# Side-chain changes in a minibinder against a DUF3173 protein

The target was a DUF3173 domain-containing protein from Lactobacillaceae.

Target sequence: MTKHELVALGYGPWASKDIIRRAKLLMVQKGCPYYESPKLGRVPVTAVEEVLGLTLNARTLSELAKIGASASEEQS

Starting binder sequence: SGKARVYRYFDIALASGDLAFINEVDDVISSTLEAAGGSPDSDDADELIEQNADEIVAKLSAIIKRHLN

Modelled complex:
């Protein structure tokens, strides 16, 4: 999940960027130093859900996957 | 420390789970950044928040009072 997908969900531009930043920090806290990279803009959906305190439904995730095109970030 | 105060208000909005509340906070921060010649996405956003923190906090305090009051 990227900040562009959060904007598509209705979050403002500053908030979307900061939610991704928080999700990256959460992943680092969980022992995933891969997310320390400043160039990495994609985070697990579960990390975003934890930051927001909610669960995204499968239909919403399917629509976002079409927007996000998963090919570029899954190599990592 | 002014930036830390702004981020604490955003923490409150995130914890609420209320998208409208979160976006009220975003609108204040984004409009302040744009007025200062920056953008919500700029690398200097944190510096601009720090420089304008008192104005941002005053506006965010009013928003928080409406949601808690």
């Amino acid at each position: 999940m990227t900040k562009h997908e959060l904007v598509a969900l209705g979050y403002g531009p500053w908030a979307s960027k900061d939610i991704i930043r928080r999700a990256k920090l959460l992943m680092v806290q969980k022992g995933c130093p891969y997310y320390e990279s400043p160039k990495l803009g994609r985070v697990p959906v579960t990390a975003v859900e934890e930051v927001l305190g909610l669960t995204l439904n499968a239909r919403t995730l399917s629509e976002l996957a079409k927007i996000g095109a998963s090919a570029s970030e899954e190599q990592s | 420390s002014g930036k830390a105060r702004v981020y604490r208000y955003f923490d409150i909005a995130l914890a609420s789970g209320d998208l409208a509340f979160i976006n009220e906070v975003d609108d204040v921060i984004s409009s302040t950044l744009e007025a200062a010649g920056g953008s919500p996405d700029s690398d200097d956003a944190d510096e601009l928040i720090e420089q304008n923190a008192d104005e941002i906090v005053a506006k965010l305090s009013a928003i928080i009072k409406r949601h808690l009051n």

All structures and binding outcomes described here were computed, and none was measured in an assay.

## 1. Positions 7, 10 and 19

The binder's tyrosine 7 was changed to methionine, phenylalanine 10 to tyrosine and leucine 19 to arginine. Tyr7 and Phe10, in helix 1, had both touched target Trp14 and Asp18, while Leu19, in helix 2, lay against target Gly10 and Tyr11.

The computed verdict was detrimental. Tyr10 kept its predecessor's contacts and Arg19 added a hydrogen bond to the target's Leu9 backbone, but Met7 lost Asp18. No change could be blamed individually.

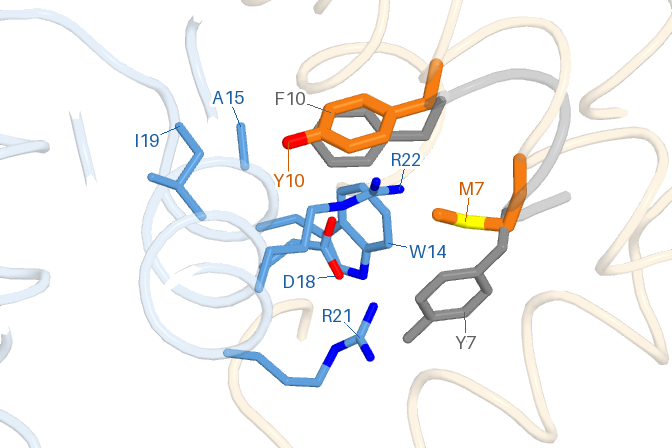
Phenylalanine 10 to tyrosine and tyrosine 7 to methionine near target Trp14, Asp18 and Arg22, with old side chains gray, new ones orange and target residues blue. Each close-up shows one of several predicted models, with close polar atoms joined by dashes; the text follows the consensus of the predictions, so the two can differ.

## 2. Positions 19, 26 and 45

This variant changed leucine 19 to arginine, aspartate 26 to leucine and alanine 45 to glycine. Asp26, in helix 2, had hydrogen-bonded to the backbone of target Trp14 and Ala15; Ala45, in helix 3, grazed target Lys17.

The predicted effect on binding was strongly unfavorable, and no reliable complex emerged. Leucine's side chain cannot accept backbone hydrogen bonds, which may have contributed.

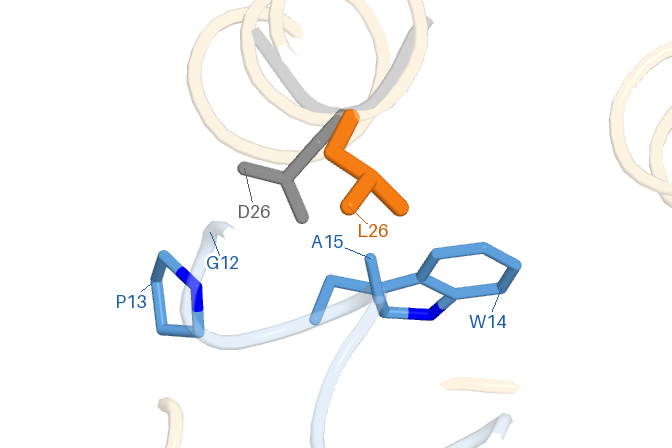
Aspartate 26 to leucine beside target Gly12 through Ala15.

## 3. Position 33

Leucine 33, in helix 2 and only brushing target Trp14, was changed to isoleucine.

Predicted affinity stood about level with that of the parent sequence, which was retained. Ile33 remained just as peripheral, probably explaining the tolerance, although binder Pro40 lost contact with target Pro13.

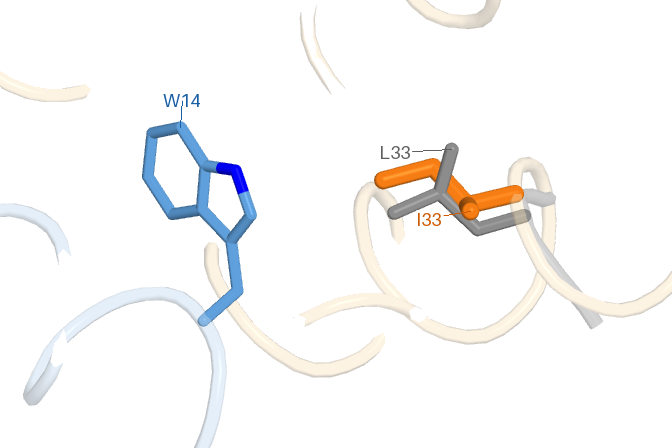
Leucine 33 to isoleucine near target Trp14.

## 4. Positions 14, 19 and 26

The changes were leucine 14 to tyrosine, leucine 19 to valine and aspartate 26 to tyrosine. Leu14, in helix 1, had rested on target Ile19 and Arg22; the other two met the target's Gly10–Ala15 stretch.

With these in place, the binder was expected to bind far worse, and its placement was uncertain. Two bulky rings may have crowded sites suited to smaller residues.

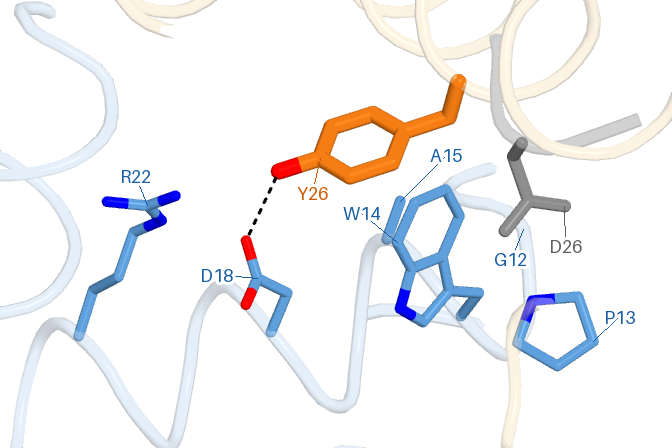
Aspartate 26 to tyrosine near target Gly12, Trp14 and Ala15.

## 5. Positions 11, 26 and 30

Aspartate 11 was changed to serine, aspartate 26 to asparagine and serine 30 to valine. Asp11 had formed a salt bridge with target Arg22, Asp26 had bonded to the target backbone, and Ser30 skimmed target Pro13 and Trp14.

Predicted binding moved upward, and this variant became the parent sequence. Ser11 hydrogen-bonded to Arg22, Asn26 preserved both backbone bonds, and Val30 stayed marginal. Neutral groups may have supplied hydrogen bonds at a lower cost of shedding water, though no change was isolated.

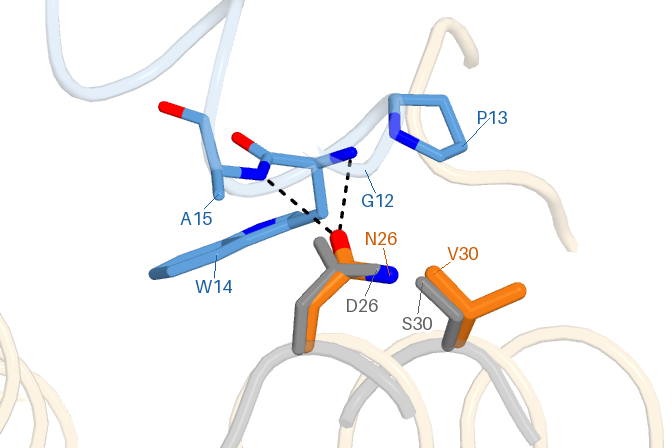
Aspartate 26 to asparagine and serine 30 to valine beside target Gly12 through Ala15.

## 6. Position 14

Leucine 14, which touched target Ile19 and Arg22, was changed to phenylalanine.

The variant was judged severely detrimental to predicted binding. The ring kept both contacts and reached target Ala15, Asp18 and Leu52, while binder Pro40 lost target Pro13. The extra bulk may have unsettled the overall fit despite the wider contact.

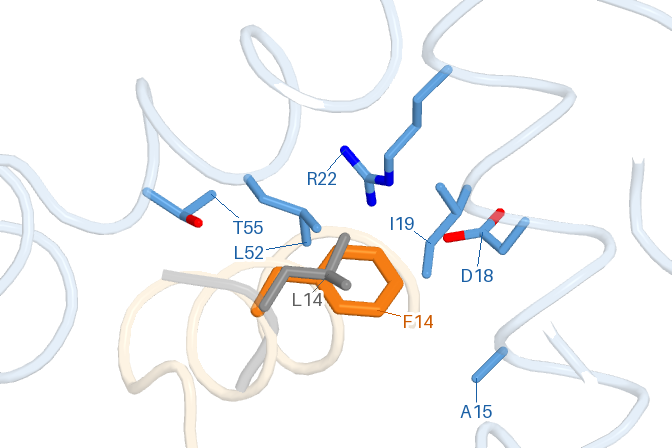
Leucine 14 to phenylalanine among target Ala15, Asp18, Ile19, Arg22 and Leu52.

## 7. Position 14

The same leucine 14, against target Ile19 and Arg22, was changed to isoleucine.

On evaluation, the computed effect was unfavorable. Ile14 retained Arg22 but lost Ile19. As the two isomers differ in branching, the site apparently depended on shape as well as hydrophobicity.

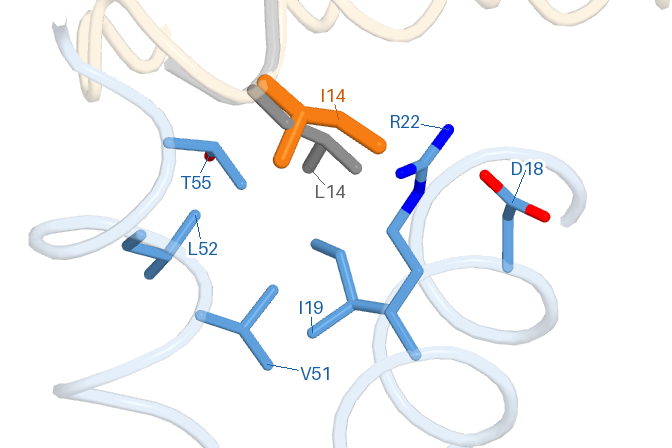
Leucine 14 to isoleucine near target Ile19, Arg22 and Leu52.

## 8. Position 29

Isoleucine 29, in helix 2 against target Trp14, was changed to threonine.

Modelled affinity fell below that of the parent sequence. Thr29 still touched Trp14, and neighboring contacts shifted, but a smaller, polar side chain probably covered the indole ring less well.

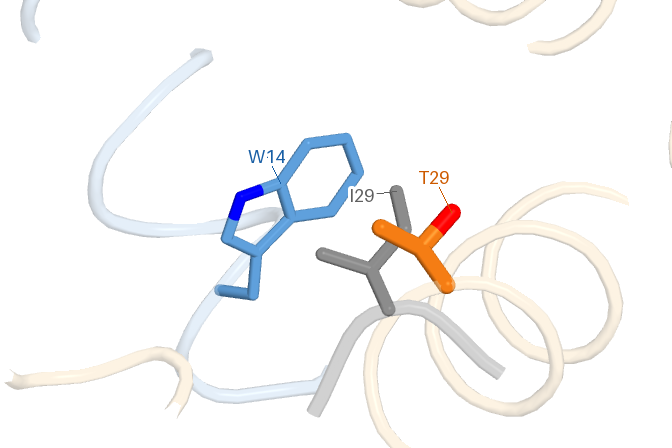
Isoleucine 29 to threonine beside target Trp14.

## 9. Positions 14, 22 and 33

This variant changed leucine 14 to methionine, isoleucine 22 to tryptophan and leucine 33 to histidine. The originals had touched target Ile19 and Arg22, Tyr11, and the fringe of Trp14, respectively.

So altered, the binder was predicted to bind much more weakly, with no dependable docking arrangement. Crowding by tryptophan was one possible cause.

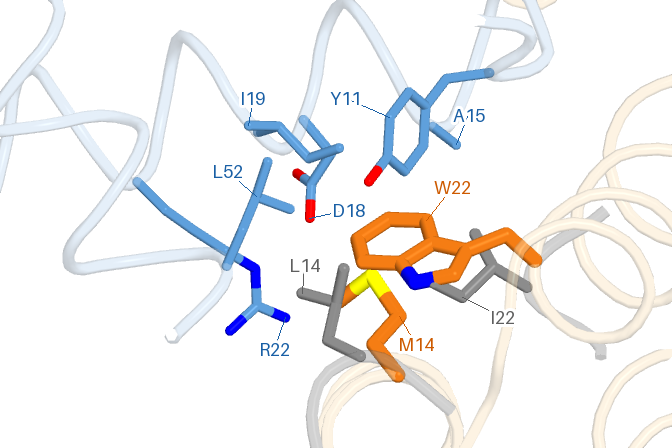
Leucine 14 to methionine and isoleucine 22 to tryptophan near target Tyr11, Ile19 and Arg22.

## 10. Position 7

Tyrosine 7 was changed to arginine. In the parent sequence it lay against target Trp14 and made a backbone hydrogen bond with target Arg22.

The predicted direction was upward, and the change was carried forward. Arg7 formed a salt bridge with target Asp18 and leaned on target Arg21, while binder Phe10 gained target Ile19. The new charge pair likely outweighed repulsion from Arg21.

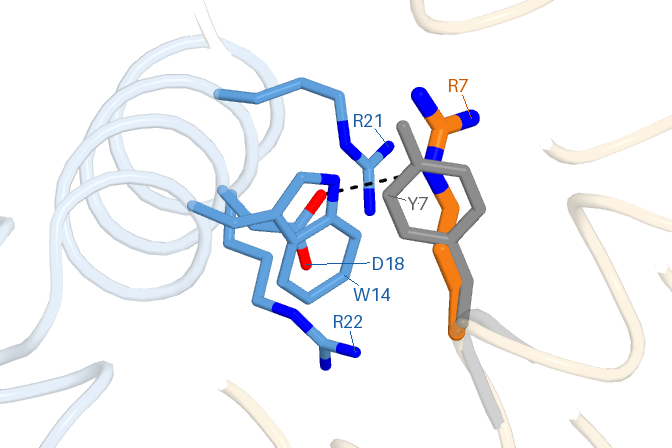
Tyrosine 7 to arginine among target Trp14, Asp18, Arg21 and Arg22.

## 11. Positions 10, 26 and 29

Phenylalanine 10 was changed to asparagine, asparagine 26 to valine and isoleucine 29 to glycine. All had engaged target Trp14: Phe10 and Ile29 by packing, Asn26 through its backbone.

The computed verdict was heavily detrimental. The binder adopted a different pose, with these positions near target Glu5, Ala8 and Leu9. Removing so many partners of Trp14 probably dismantled the original site.

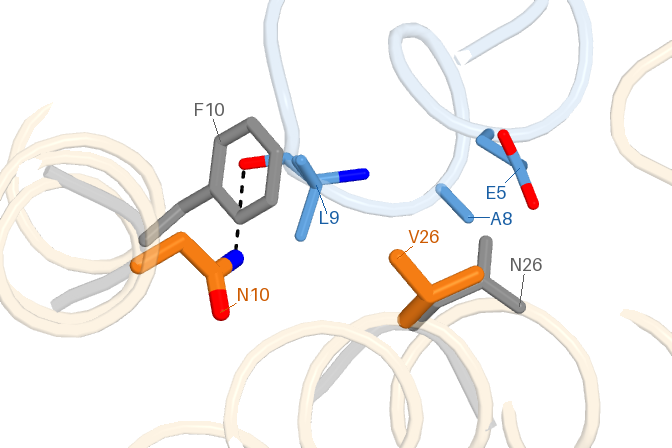
Phenylalanine 10 to asparagine and asparagine 26 to valine near target Glu5, Ala8 and Leu9.

## 12. Positions 11, 14, 19 and 40

The changes were serine 11 to valine, leucine 14 to isoleucine, leucine 19 to glutamate and proline 40 to valine. Ser11 and Leu14 had met target Arg22, Leu19 target Tyr11, and Pro40, in a loop, target Pro13, Trp14 and Lys17.

The prediction was very unfavorable and yielded no trustworthy pose. Ile14 had already fared worse alone; losing serine's hydroxyl and placing a charge against Tyr11 may have compounded that.

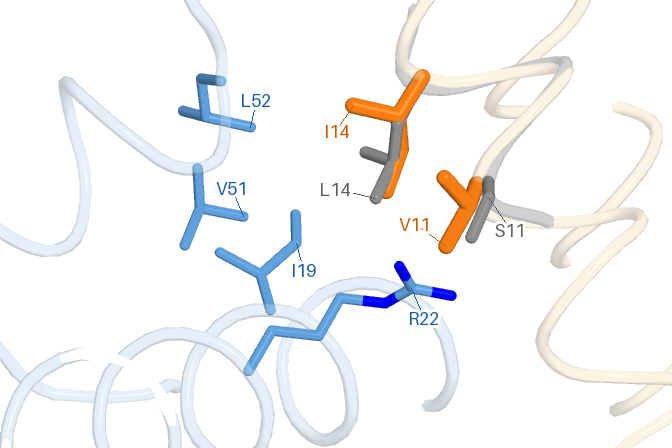
Leucine 14 to isoleucine and serine 11 to valine near target Ile19 and Arg22.

## 13. Positions 3, 38, 40 and 67

Lysine 3 was changed to leucine, glycine 38 to alanine, proline 40 to alanine and histidine 67 to tyrosine. Only Pro40 had held steady contacts, with target Pro13, Trp14 and Lys17.

Predicted affinity rose above that of the parent sequence, which this variant replaced. Ala40 kept those contacts, and the other three still made none consistently. Binder Asp46 gained a salt bridge with target Arg21, while binder Arg7 left Arg21's surface and neared target Arg22. The benefit may have been indirect and could not be assigned to one change.

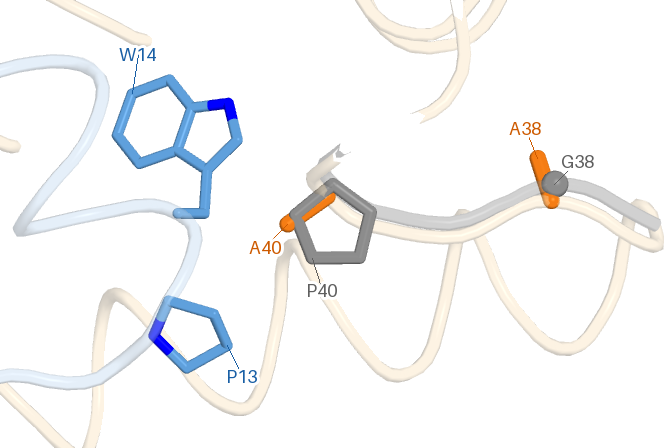
Proline 40 to alanine and glycine 38 to alanine, with target Pro13 and Trp14.

## 14. Positions 10, 22 and 33

This variant changed phenylalanine 10 to histidine, isoleucine 22 to valine and leucine 33 to lysine. Phe10 had covered target Trp14, Ala15, Asp18 and Ile19; Ile22 touched target Tyr11, and Leu33 brushed Trp14.

The resulting binder was expected to bind far worse. His10 hydrogen-bonded to Asp18 but lost Ile19, and binder Ala40 lost Trp14 and Lys17. The added bond apparently could not offset reduced nonpolar packing.

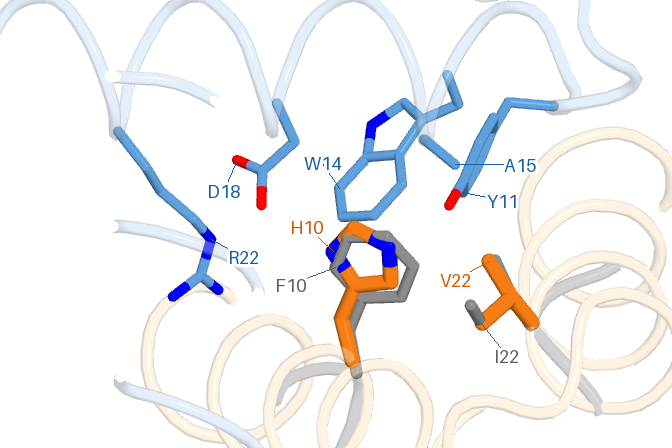
Phenylalanine 10 to histidine and isoleucine 22 to valine near target Tyr11, Trp14 and Asp18.

## 15. Positions 11, 26 and 49

Serine 11 was changed to glutamate, asparagine 26 to leucine and isoleucine 49 to phenylalanine. Ser11 had bonded to target Arg22 and Asn26 to the target backbone; Ile49, in helix 3, abutted target Trp14.

Computed binding went sharply downward, leaving no credible pose. Position 26 again lacked a hydrogen-bonding side chain, although the accompanying changes may also have mattered.

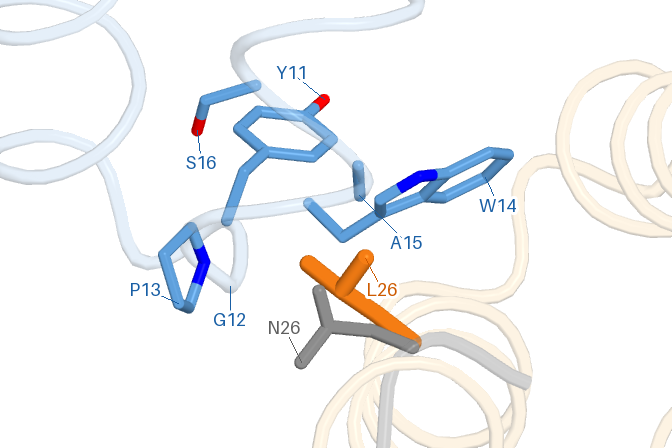
Asparagine 26 to leucine beside target Tyr11 through Ser16.

## 16. Positions 7, 14, 19 and 49

The changes were arginine 7 to glutamine, leucine 14 to isoleucine, leucine 19 to phenylalanine and isoleucine 49 to leucine. Their previous target partners included Asp18, Ile19, Tyr11 and Trp14, respectively.

The predicted verdict was strongly detrimental. Phe19 and Leu49 kept their positions' contacts, but Gln7 reduced the Asp18 salt bridge to a hydrogen bond, and Ile14 traded Ile19 for target Leu52. Both differences plausibly contributed.

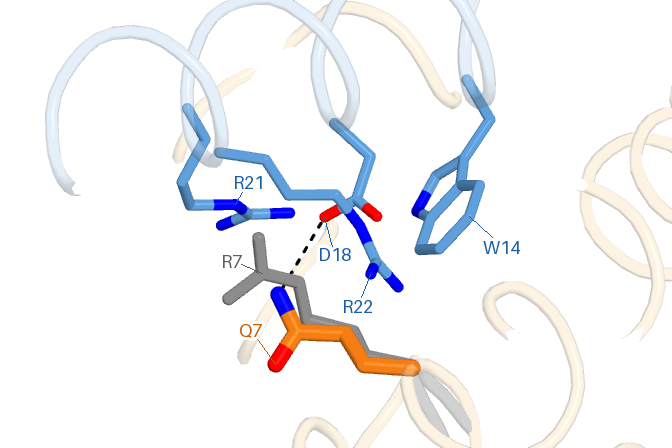
Arginine 7 to glutamine among target Trp14, Asp18, Arg21 and Arg22.

## 17. Positions 26, 41, 45 and 46

Asparagine 26 was changed to valine, aspartate 41 to glutamate, alanine 45 to glutamate and aspartate 46 to tyrosine. Asn26 had bonded to the target backbone, Asp41 and Asp46 had paired with target Lys3 and Arg21, and Ala45 grazed target Lys17.

The modelled effect was highly unfavorable, and no convincing complex formed. Val26 and Tyr46 could not reproduce the backbone bonds and salt bridge, a likely part of the cause.

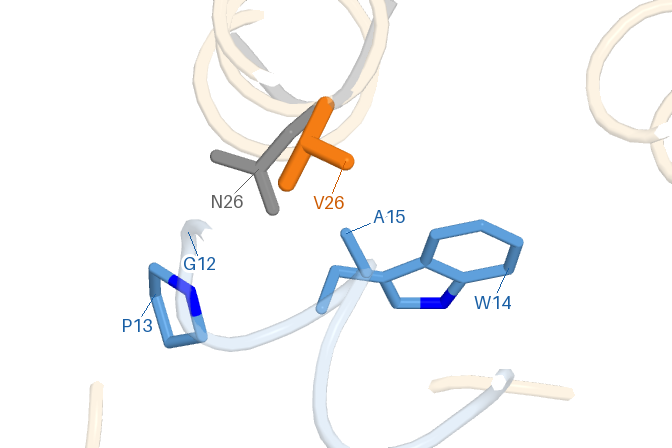
Asparagine 26 to valine beside target Gly12 through Ala15.

## What the predictions favored

The best design was variant 13, which also carried the changes of variants 5 and 10. Its interface was confidently modelled, and its predicted binding far exceeded that of the starting binder.

Final binder sequence: SGLARVRRYFSIALASGDLAFINEVNDVIVSTLEAAGASADSDDADELIEQNADEIVAKLSAIIKRYLN

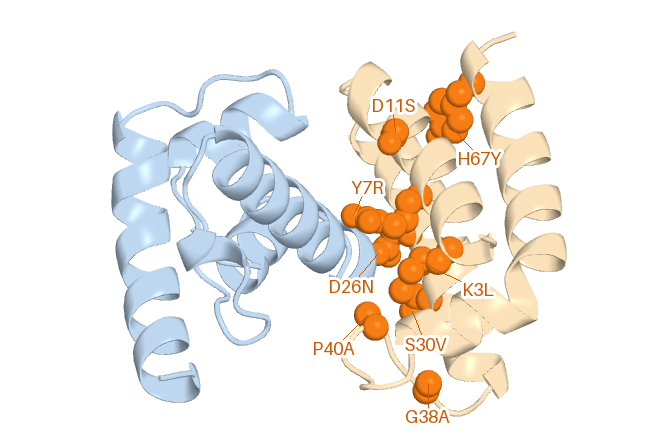
The whole final complex, with the target pale blue, the binder pale orange and side chains differing from the start as orange spheres.

The predictions favored nonpolar cover for target Trp14, supplied by binder Phe10, Ile29, Ala40 and Ile49, with binder Leu19 and Ile22 against target Tyr11. At position 14, leucine suited target Ile19 and Arg22 better than isoleucine or phenylalanine did.

Position 26 appeared to need a compact polar side chain, asparagine or aspartate, for the target's Trp14–Ala15 backbone, beside the bonds from binder Asn23 to the Gly10 and Gly12 backbone. Around this center, binder Arg7 paired with target Asp18, Ser11 with target Arg22, and Asp41 and Asp46 with target Lys3 and Arg21.

The predictions argued against extra bulk at position 14 and polar replacements at 10 or 29, and against hydrophobic residues at 26, although the evidence at 10 and 26 came only from combined changes.